A glutamate in a loop of the target, a 3'-5' exonuclease from Bacillales (possibly just one domain of the protein), sat at the heart of the site covered by the starting nanobody. All structures and binding outcomes described here were computed, and none was measured.

Target sequence: MKIFNGKVVCPRCDGNGLVYKSKITNLDLIIYICDECEACWKDEKIRLENFQDLTTFLESKGLTYKDAQIHDLGYEWKS

Starting nanobody: QLQLVESGGGLVQPGGSLRLSCEASGFTVDDYTMYWYRQAPGKQRELVAFINRLGRTRYADSVKGRFTISRDNAKNTVYLQMNSLRPEDTAIYYCVTKDYRGLDVDSYWGKGTPVTVSS

Predicted structure:
């Protein structure tokens, strides 16, 4: 897991994406999302082999992107 | 058919401003991360800015505080406001989107709009 200036670098997109912590309030679920490619993880182990696509993940919970209440918790969650 | 058409480039003096536009068709600009890249003569293309579906923006260090990416969903258009332009901002500017949903990442590029910053 790469760290750059206190922020977690997404392992999927060309090194430009940063992973921010969010809460999907209508699922009461913490999720980690790349701000570029929207790869997401359900825990702090941000690895290429463990990602899901955010849209696909939400659909698996019966939600569209518009229905999800995604609350931004910031980039500096790994300290 | 997915298309990206850039406009607004031209010749401008140092310290000047330009606003680039990117009109999208075949998809909506609020469903994908939208990017501006640039390529100067003899250099590799570089990321300038992006705006994601949530409206989060990020900028290359070389343009922070001078450039602003934005979008207008009603016009299906993405903008790059470029202020305090410098000669080193001279490049062809490309509007880009990427489709990460497949096995491979598919990138979609506009034809580019040239920007020249010169006295």
């Amino acid at each position: 897991m790469k760290i750059f200036n206190g922020k977690v670098v997404c392992p999927r997109c060309d090194g430009n994406g940063l992973v921010y912590k969010s809460k999907i309030t209508n699922l009461d679920l913490i999720i980690y999302i790349c701000d570029e490619c929207e790869a997401c993880w359900k825990d702090e182990k941000i690895r290429l082999e463990n990602f899901q696509d955010l849209t696909t993940f939400l659909e698996s919970k019966g939600l569209t992107y518009k229905d999800a209440q995604i609350h931004d918790l910031g980039y500096e969650w790994k300290s | 058919q997915l298309q990206l058409v850039e406009s607004g480039g031209g010749l401008v003096q140092p310290g000047g401003s330009l606003r680039l536009s990117c009109e999208a068709s075949g998809f909506t600009v609020d469903d994908y991360t939208m990017y501006w890249y640039r390529q100067a003569p003899g250099k590799q293309r570089e990321l300038v800015a992006f705006i994601n579906r949530l409206g989060r923006t990020r900028y290359a260090d070389s343009v922070k505080g001078r450039f602003t990416i934005s979008r207008d969903n009603a016009k299906n258009t993405v903008y790059l406001q470029m202020n305090s332009l410098r000669p080193e901002d001279t490049a062809i500017y490309y509007c880009v989107t990427k489709d990460y949903r497949g096995l491979d990442v598919d990138s979609y590029w506009g034809k580019g709009t040239p920007v020249t910053v010169s006295s």

Residues are numbered sequentially along each chain, without an antibody numbering scheme. The glutamate was target Glu36, which met binder Thr33 and Tyr35 from CDR1, Phe50 from CDR2, and Lys98 and Tyr100 from CDR3. CDR2 also reached target Asp35, Glu38, Asp72 and nearby tyrosines. Each design was built on and compared with the best so far, called the working design.

R58G, in CDR2, was predicted to bind far worse. Binder Arg58 had formed a salt bridge with target Asp35, hydrogen-bonded to the backbone of Asn16 and rested against Leu18. Glycine has no side chain for any of these jobs, which may explain why the nanobody could no longer be placed reliably on the target.

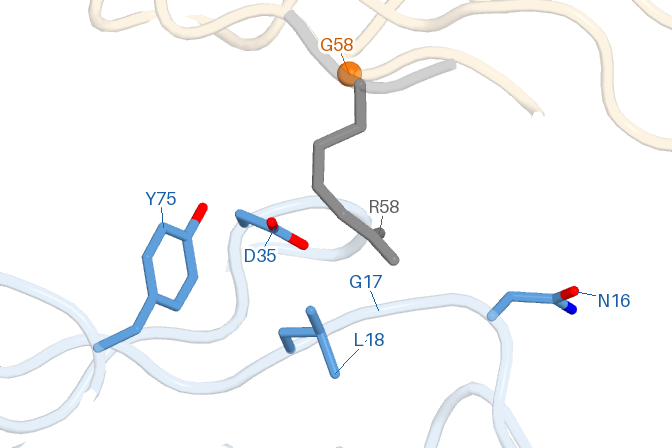
R58G, with the old side chain in gray, the new residue in orange, and target Asn16, Leu18 and Asp35 in blue. Each close-up shows one of several predicted models, with close polar atoms joined by dashes; some don't hold up in repeat predictions, and the text doesn't count them.

Combining F50H with R56F lowered the predicted affinity. His50 hydrogen-bonded to the backbone of target Asp35 but lacked Phe50's packing against Glu36, while Phe56 lay against target Tyr20 and Asp72 without arginine's salt bridge to the latter. The hydrogen bonds from binder Tyr35 to target Glu36 and from binder Asn52 to target Asp35 also disappeared, suggesting a poorer fit around the acidic loop.

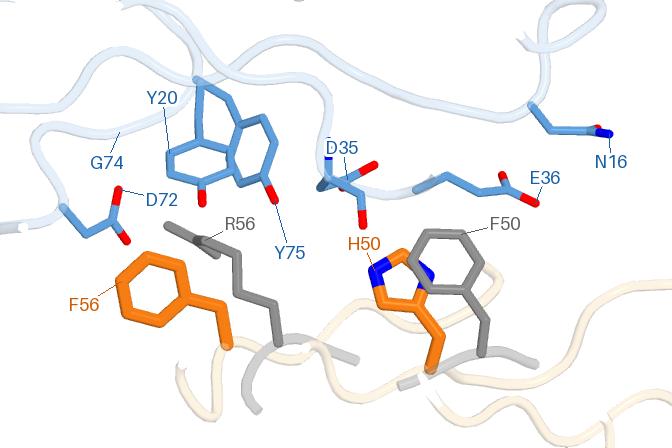
F50H and R56F beside target Tyr20, Asp35, Glu36 and Asp72.

The design with N52K and R58T came out far behind in the prediction. Binder Asn52 and Arg58 had both engaged target Asp35, through a hydrogen bond to its backbone and a salt bridge, respectively. No dependable model of the complex emerged. Disturbing both partners of this aspartate was a plausible cause, though the two effects could not be separated.

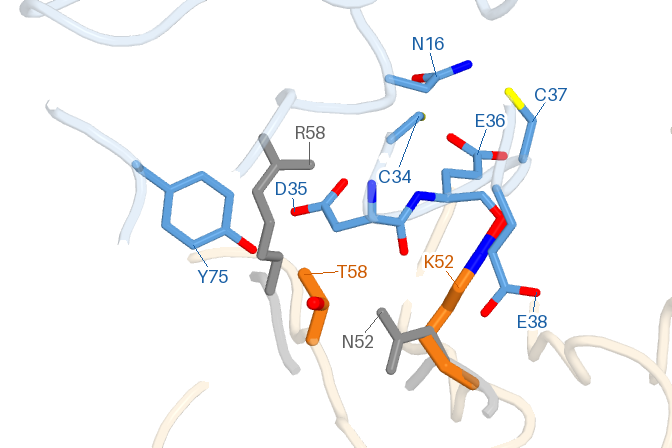
N52K and R58T near target Asn16, Asp35 and Glu38.

R56F on its own was predicted to be beneficial and entered the working design. Phenylalanine gave up the salt bridge to target Asp72 but packed against that residue, Tyr20 and Tyr75, while binder Arg53 stopped packing against target Glu38. An aromatic ring probably suited the tyrosines well enough to offset the lost charge. This result also pointed to F50H as the harmful member of the earlier pair.

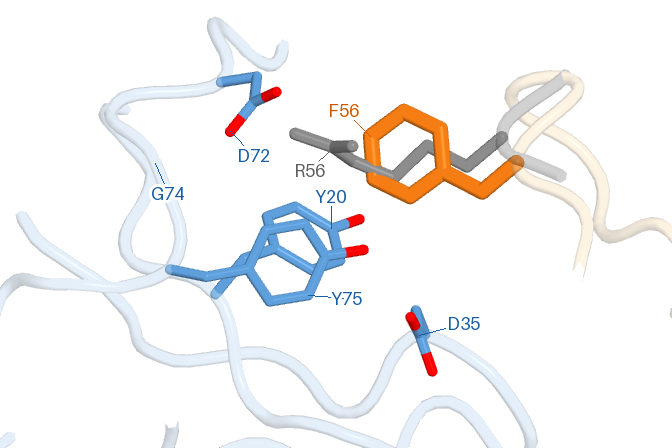
R56F with target Tyr20, Asp72 and Tyr75.

In CDR3, R101S gave a lower predicted affinity. Binder Arg101 had leaned on target Asp53, whereas serine made no lasting contact. The shorter side chain presumably could not span the gap, and it brought no positive charge to this acidic surface.

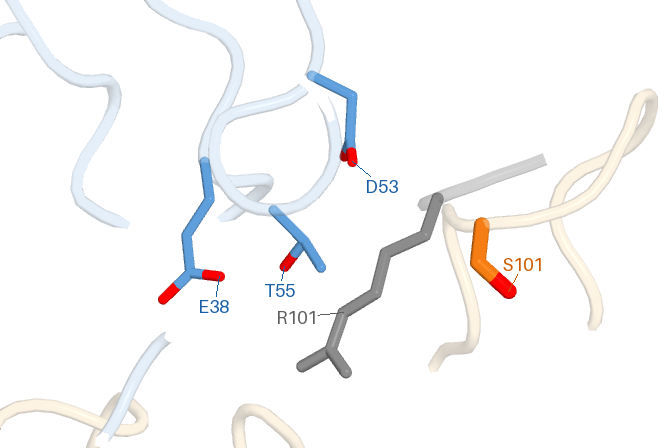
R101S near target Glu38, Asp53 and Thr55.

Together, Y100D and R101L were predicted to destabilize the complex severely. Binder Tyr100 had lain against target Arg12, Glu36 and Cys37, hydrogen-bonding to Glu36 and, through its backbone, to Arg12. The new design's placement was too uncertain for contacts to be read. Trading a ring for a negative charge beside Glu36 was likely costly, but replacing Arg101, the partner of target Asp53, may have contributed.

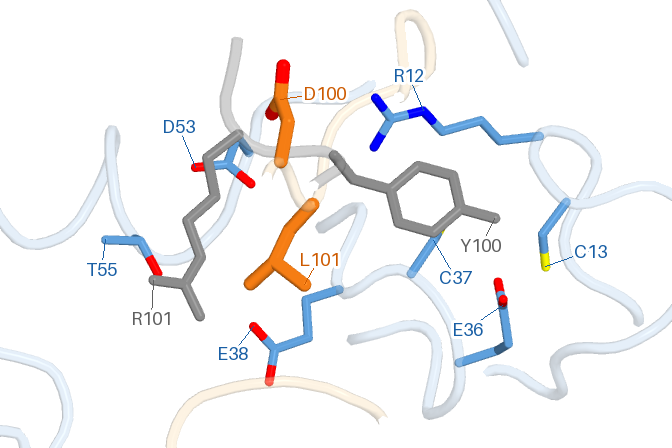
Y100D and R101L laid onto the earlier design's pose, with target Arg12, Glu36, Cys37 and Asp53.

R101N was predicted to be neutral and was not kept. Asparagine only grazed target Asp53, but the backbone of binder Gly102 gained hydrogen bonds to target Arg12 and Asp53, and binder Leu103 settled against target Leu48. Tyr100 lost its backbone bond to Arg12. The neighbouring residues seemed to compensate for the missing arginine in a way that they had not with serine.

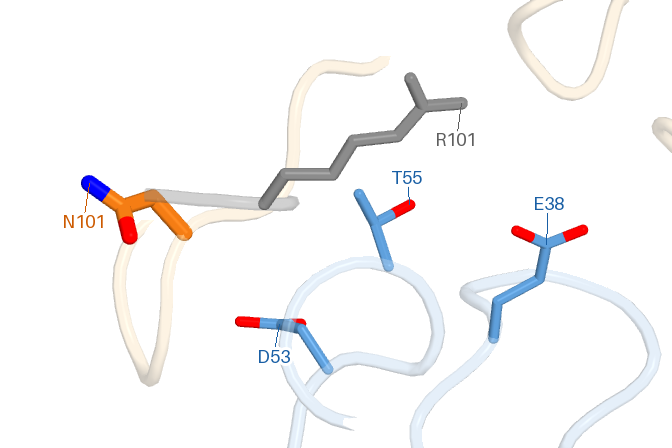
R101N alongside target Glu38, Asp53 and Thr55.

A design carrying D30E and Y100F was predicted to bind worse. Binder Asp30 had only brushed target Lys66, and Glu30 found no stable partner. Phe100 preserved the ring packing and the backbone bond to target Arg12 but, lacking a hydroxyl, lost the hydrogen bond to target Glu36. That loss was the likelier explanation, although neither substitution was tested alone.

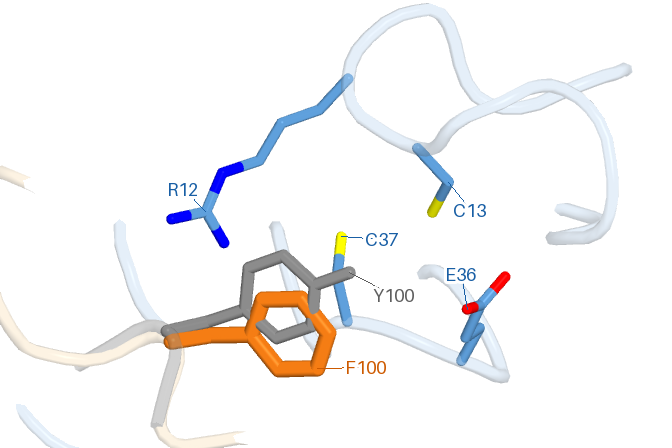
Y100F with target Arg12, Cys13, Glu36 and Cys37.

M34Q with F56R came out ahead in the prediction, and both were carried forward. The restored Arg56 regained its salt bridge with target Asp72, packed against Tyr20 and Tyr75, and hydrogen-bonded to Tyr75. Neither methionine nor glutamine at binder position 34 touched the target consistently. Elsewhere, binder Asn52 gained packing and a hydrogen bond with target Glu38, binder Arg53 bonded to the backbone of target Cys37, and binder Leu54 left target Tyr20.

This working design differed from the starting nanobody only by M34Q, so that substitution accounted for its advantage over the start. It may have acted indirectly, by adjusting how the binding loops sat.

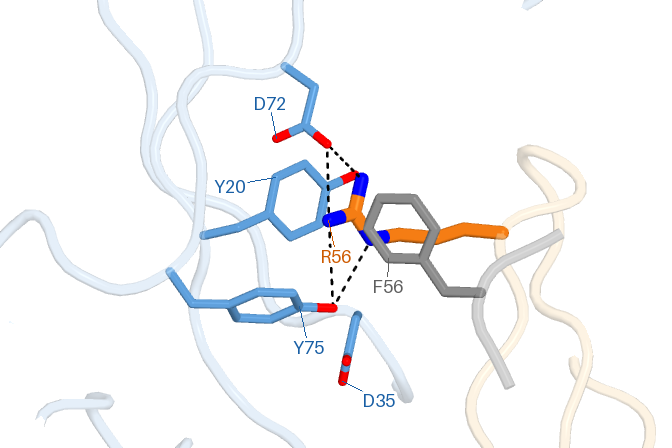
F56R beside target Tyr20, Asp72 and Tyr75.

The pair L54E and R56K was predicted to be deleterious. Binder Leu54 had nestled among the target's Glu38, Leu54, Tyr65 and Ile70, with its backbone bonded to Glu38. Glutamate exchanged all this for a hydrogen bond to target Tyr20. Lys56 kept the salt bridge to target Asp72 but lost Tyr75, and binder Asn52 lost its hydrogen bond to Glu38. A carboxylate probably fitted badly in a largely hydrophobic patch bordered by an acid, though the lysine could have shared the blame.

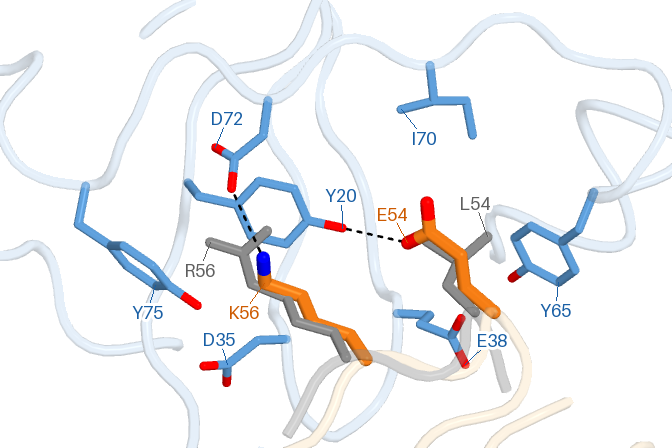
L54E and R56K among target Tyr20, Glu38, Tyr65, Ile70, Asp72 and Tyr75.

With R53Y and R56W, predicted affinity was far lower. Binder Arg53 had made salt bridges to target Glu38 and Asp53, along with hydrogen bonds to Thr55, Tyr65 and the Cys37 backbone, while Arg56 had paired with target Asp72. The prediction found no convincing bound arrangement. Since position 56 had accepted phenylalanine, suspicion fell on the loss of Arg53's polar network, but tryptophan's greater bulk could not be excluded.

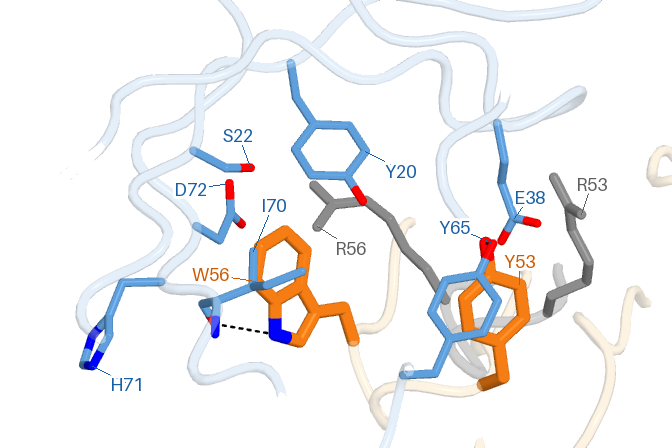
R53Y and R56W near target Tyr20, Glu38, Tyr65 and Asp72.

D99H was predicted to stabilize the complex and joined the working design. Neither residue at this CDR3 position held a contact with the target. Nearby, however, binder Lys98 recovered the salt bridge to target Glu36 seen at the start, and binder Leu103 packed against target Leu48. In exchange, binder Arg53 lost its salt bridge to target Glu38 and its bond to Cys37, and binder Leu47 lost contact with target Asn16. Removing a negative charge next to Lys98 may have freed the lysine and eased the approach to an acidic surface.

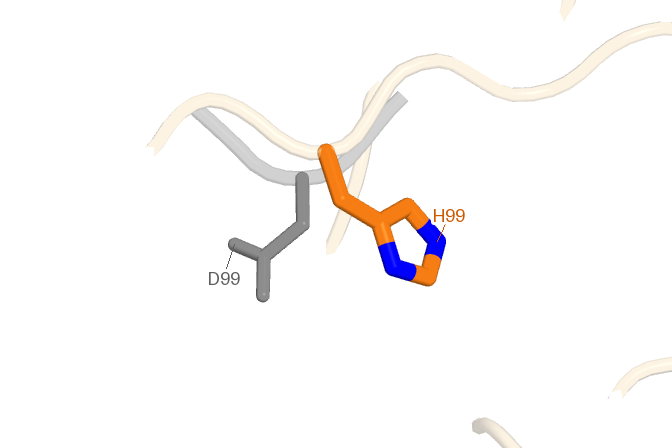
D99H, with no target residue close enough to be drawn.

The charge reversal R58E came out behind in the prediction. Arginine's contacts with target Asn16, Leu18 and Asp35 gave way to a carboxylate close to that of Asp35, where repulsion would be expected. Glu58 did hydrogen-bond to target Tyr75, and binder Arg56 gained packing against Asp35, which may be why the setback was smaller than with glycine.

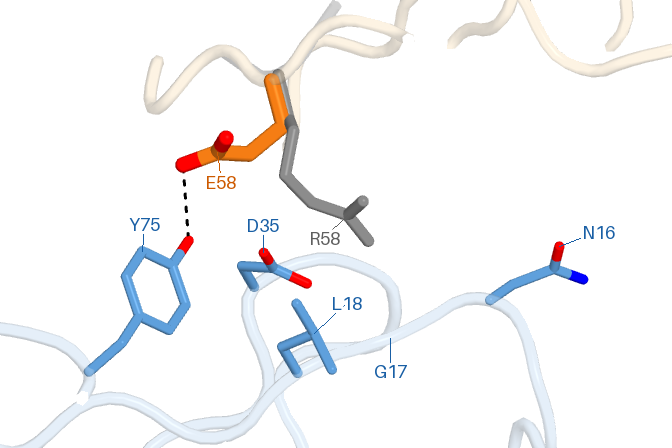
R58E with target Asn16, Leu18, Asp35 and Tyr75.

F50N was predicted to be strongly deleterious. The ring of binder Phe50 had covered target Asp35 and Glu36, and the smaller asparagine scarcely reached either. Taken with the histidine result, this suggested that the loop needed a broad nonpolar surface to rest on, despite its charge.

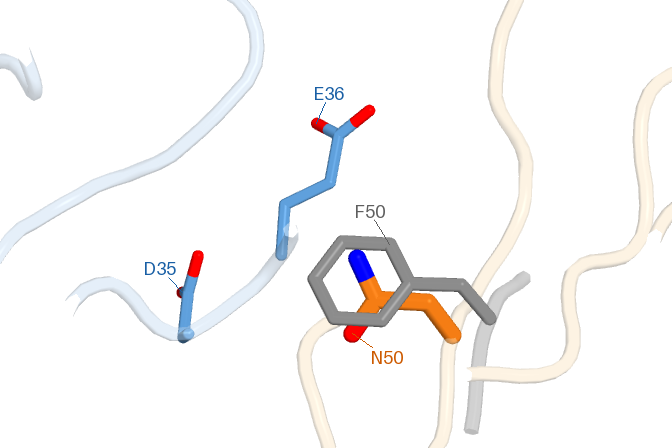
F50N next to target Asp35 and Glu36.

D31S left the predicted affinity essentially unchanged and was not adopted. Neither aspartate nor serine at this CDR1 position engaged the target steadily, so removing a negative charge from the binder was apparently not enough in itself.

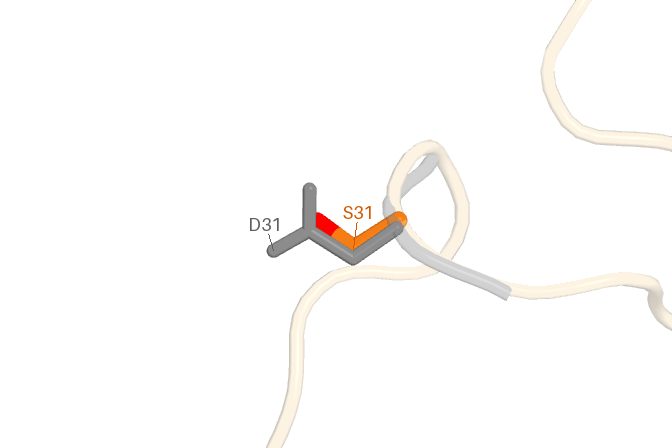
D31S, with no target residue near enough to appear.

The T33I design came out about level in the prediction, and the working design kept threonine. Binder Thr33 had hydrogen-bonded to the backbone of target Glu36, whereas isoleucine, with no hydroxyl, packed against Cys37. Binder Leu54 and Arg56 gained packing against target Glu38 and Asp35, respectively, while Lys98 lost its salt bridge to Glu36. The added packing seemed to balance the lost polar contacts.

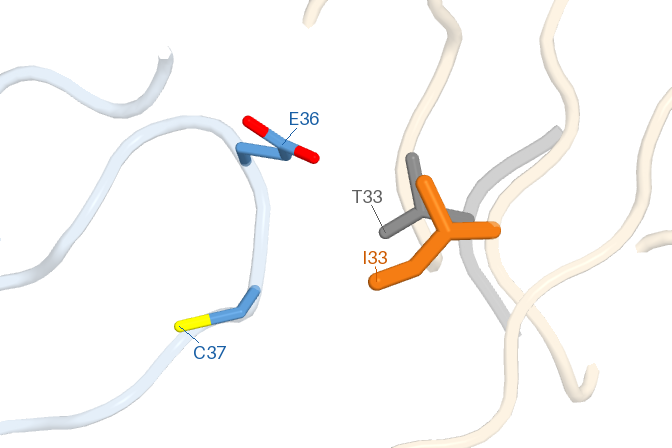
T33I beside target Glu36 and Cys37.

The best design overall carried M34Q and D99H, with position 56 back at its original arginine. It was predicted to bind far better than the starting nanobody, and its interface was modelled with confidence.

Final nanobody: QLQLVESGGGLVQPGGSLRLSCEASGFTVDDYTQYWYRQAPGKQRELVAFINRLGRTRYADSVKGRFTISRDNAKNTVYLQMNSLRPEDTAIYYCVTKHYRGLDVDSYWGKGTPVTVSS

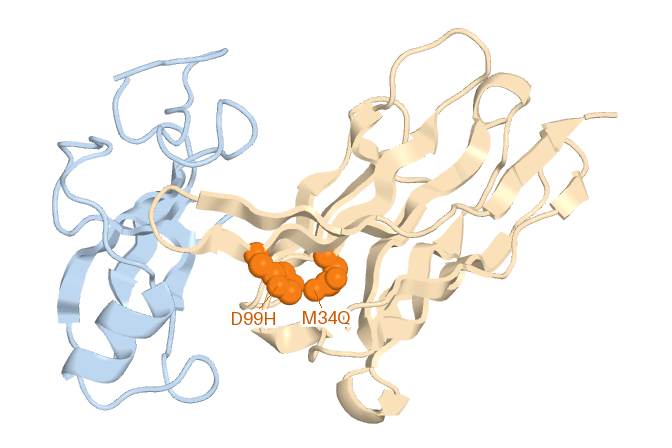
The whole final complex, with the target in pale blue, the binder in pale orange, and the M34Q and D99H side chains as orange spheres.

The predictions favored a binder that surrounded target Asp35 and Glu36 with positive charges, hydrogen-bond donors and aromatic rings. The clearest preferences were for arginine at binder position 58, paired with Asp35, and phenylalanine at 50, lying across both acids. Binder Thr33, Tyr35, Asn52 and Lys98 completed this network, although isoleucine was tolerated at 33. Evidence from paired substitutions also supported keeping Arg53 for its polar contacts, a hydrophobic Leu54 against target Tyr65 and Ile70, and Tyr100 against target Arg12 and Cys37. Binder position 56 accepted arginine or phenylalanine against target Tyr20 and Tyr75, and position 101 accepted arginine or asparagine.

The predictions disfavored glycine or an acid at binder position 58, smaller polar residues at 50 and serine at 101. Less certainly, they argued against acids at 54 or 100 and against bulky aromatics at 53 and 56 together. The lasting predicted gains came from Gln34 and His99, which made no steady target contact themselves but sat next to binder residues that did.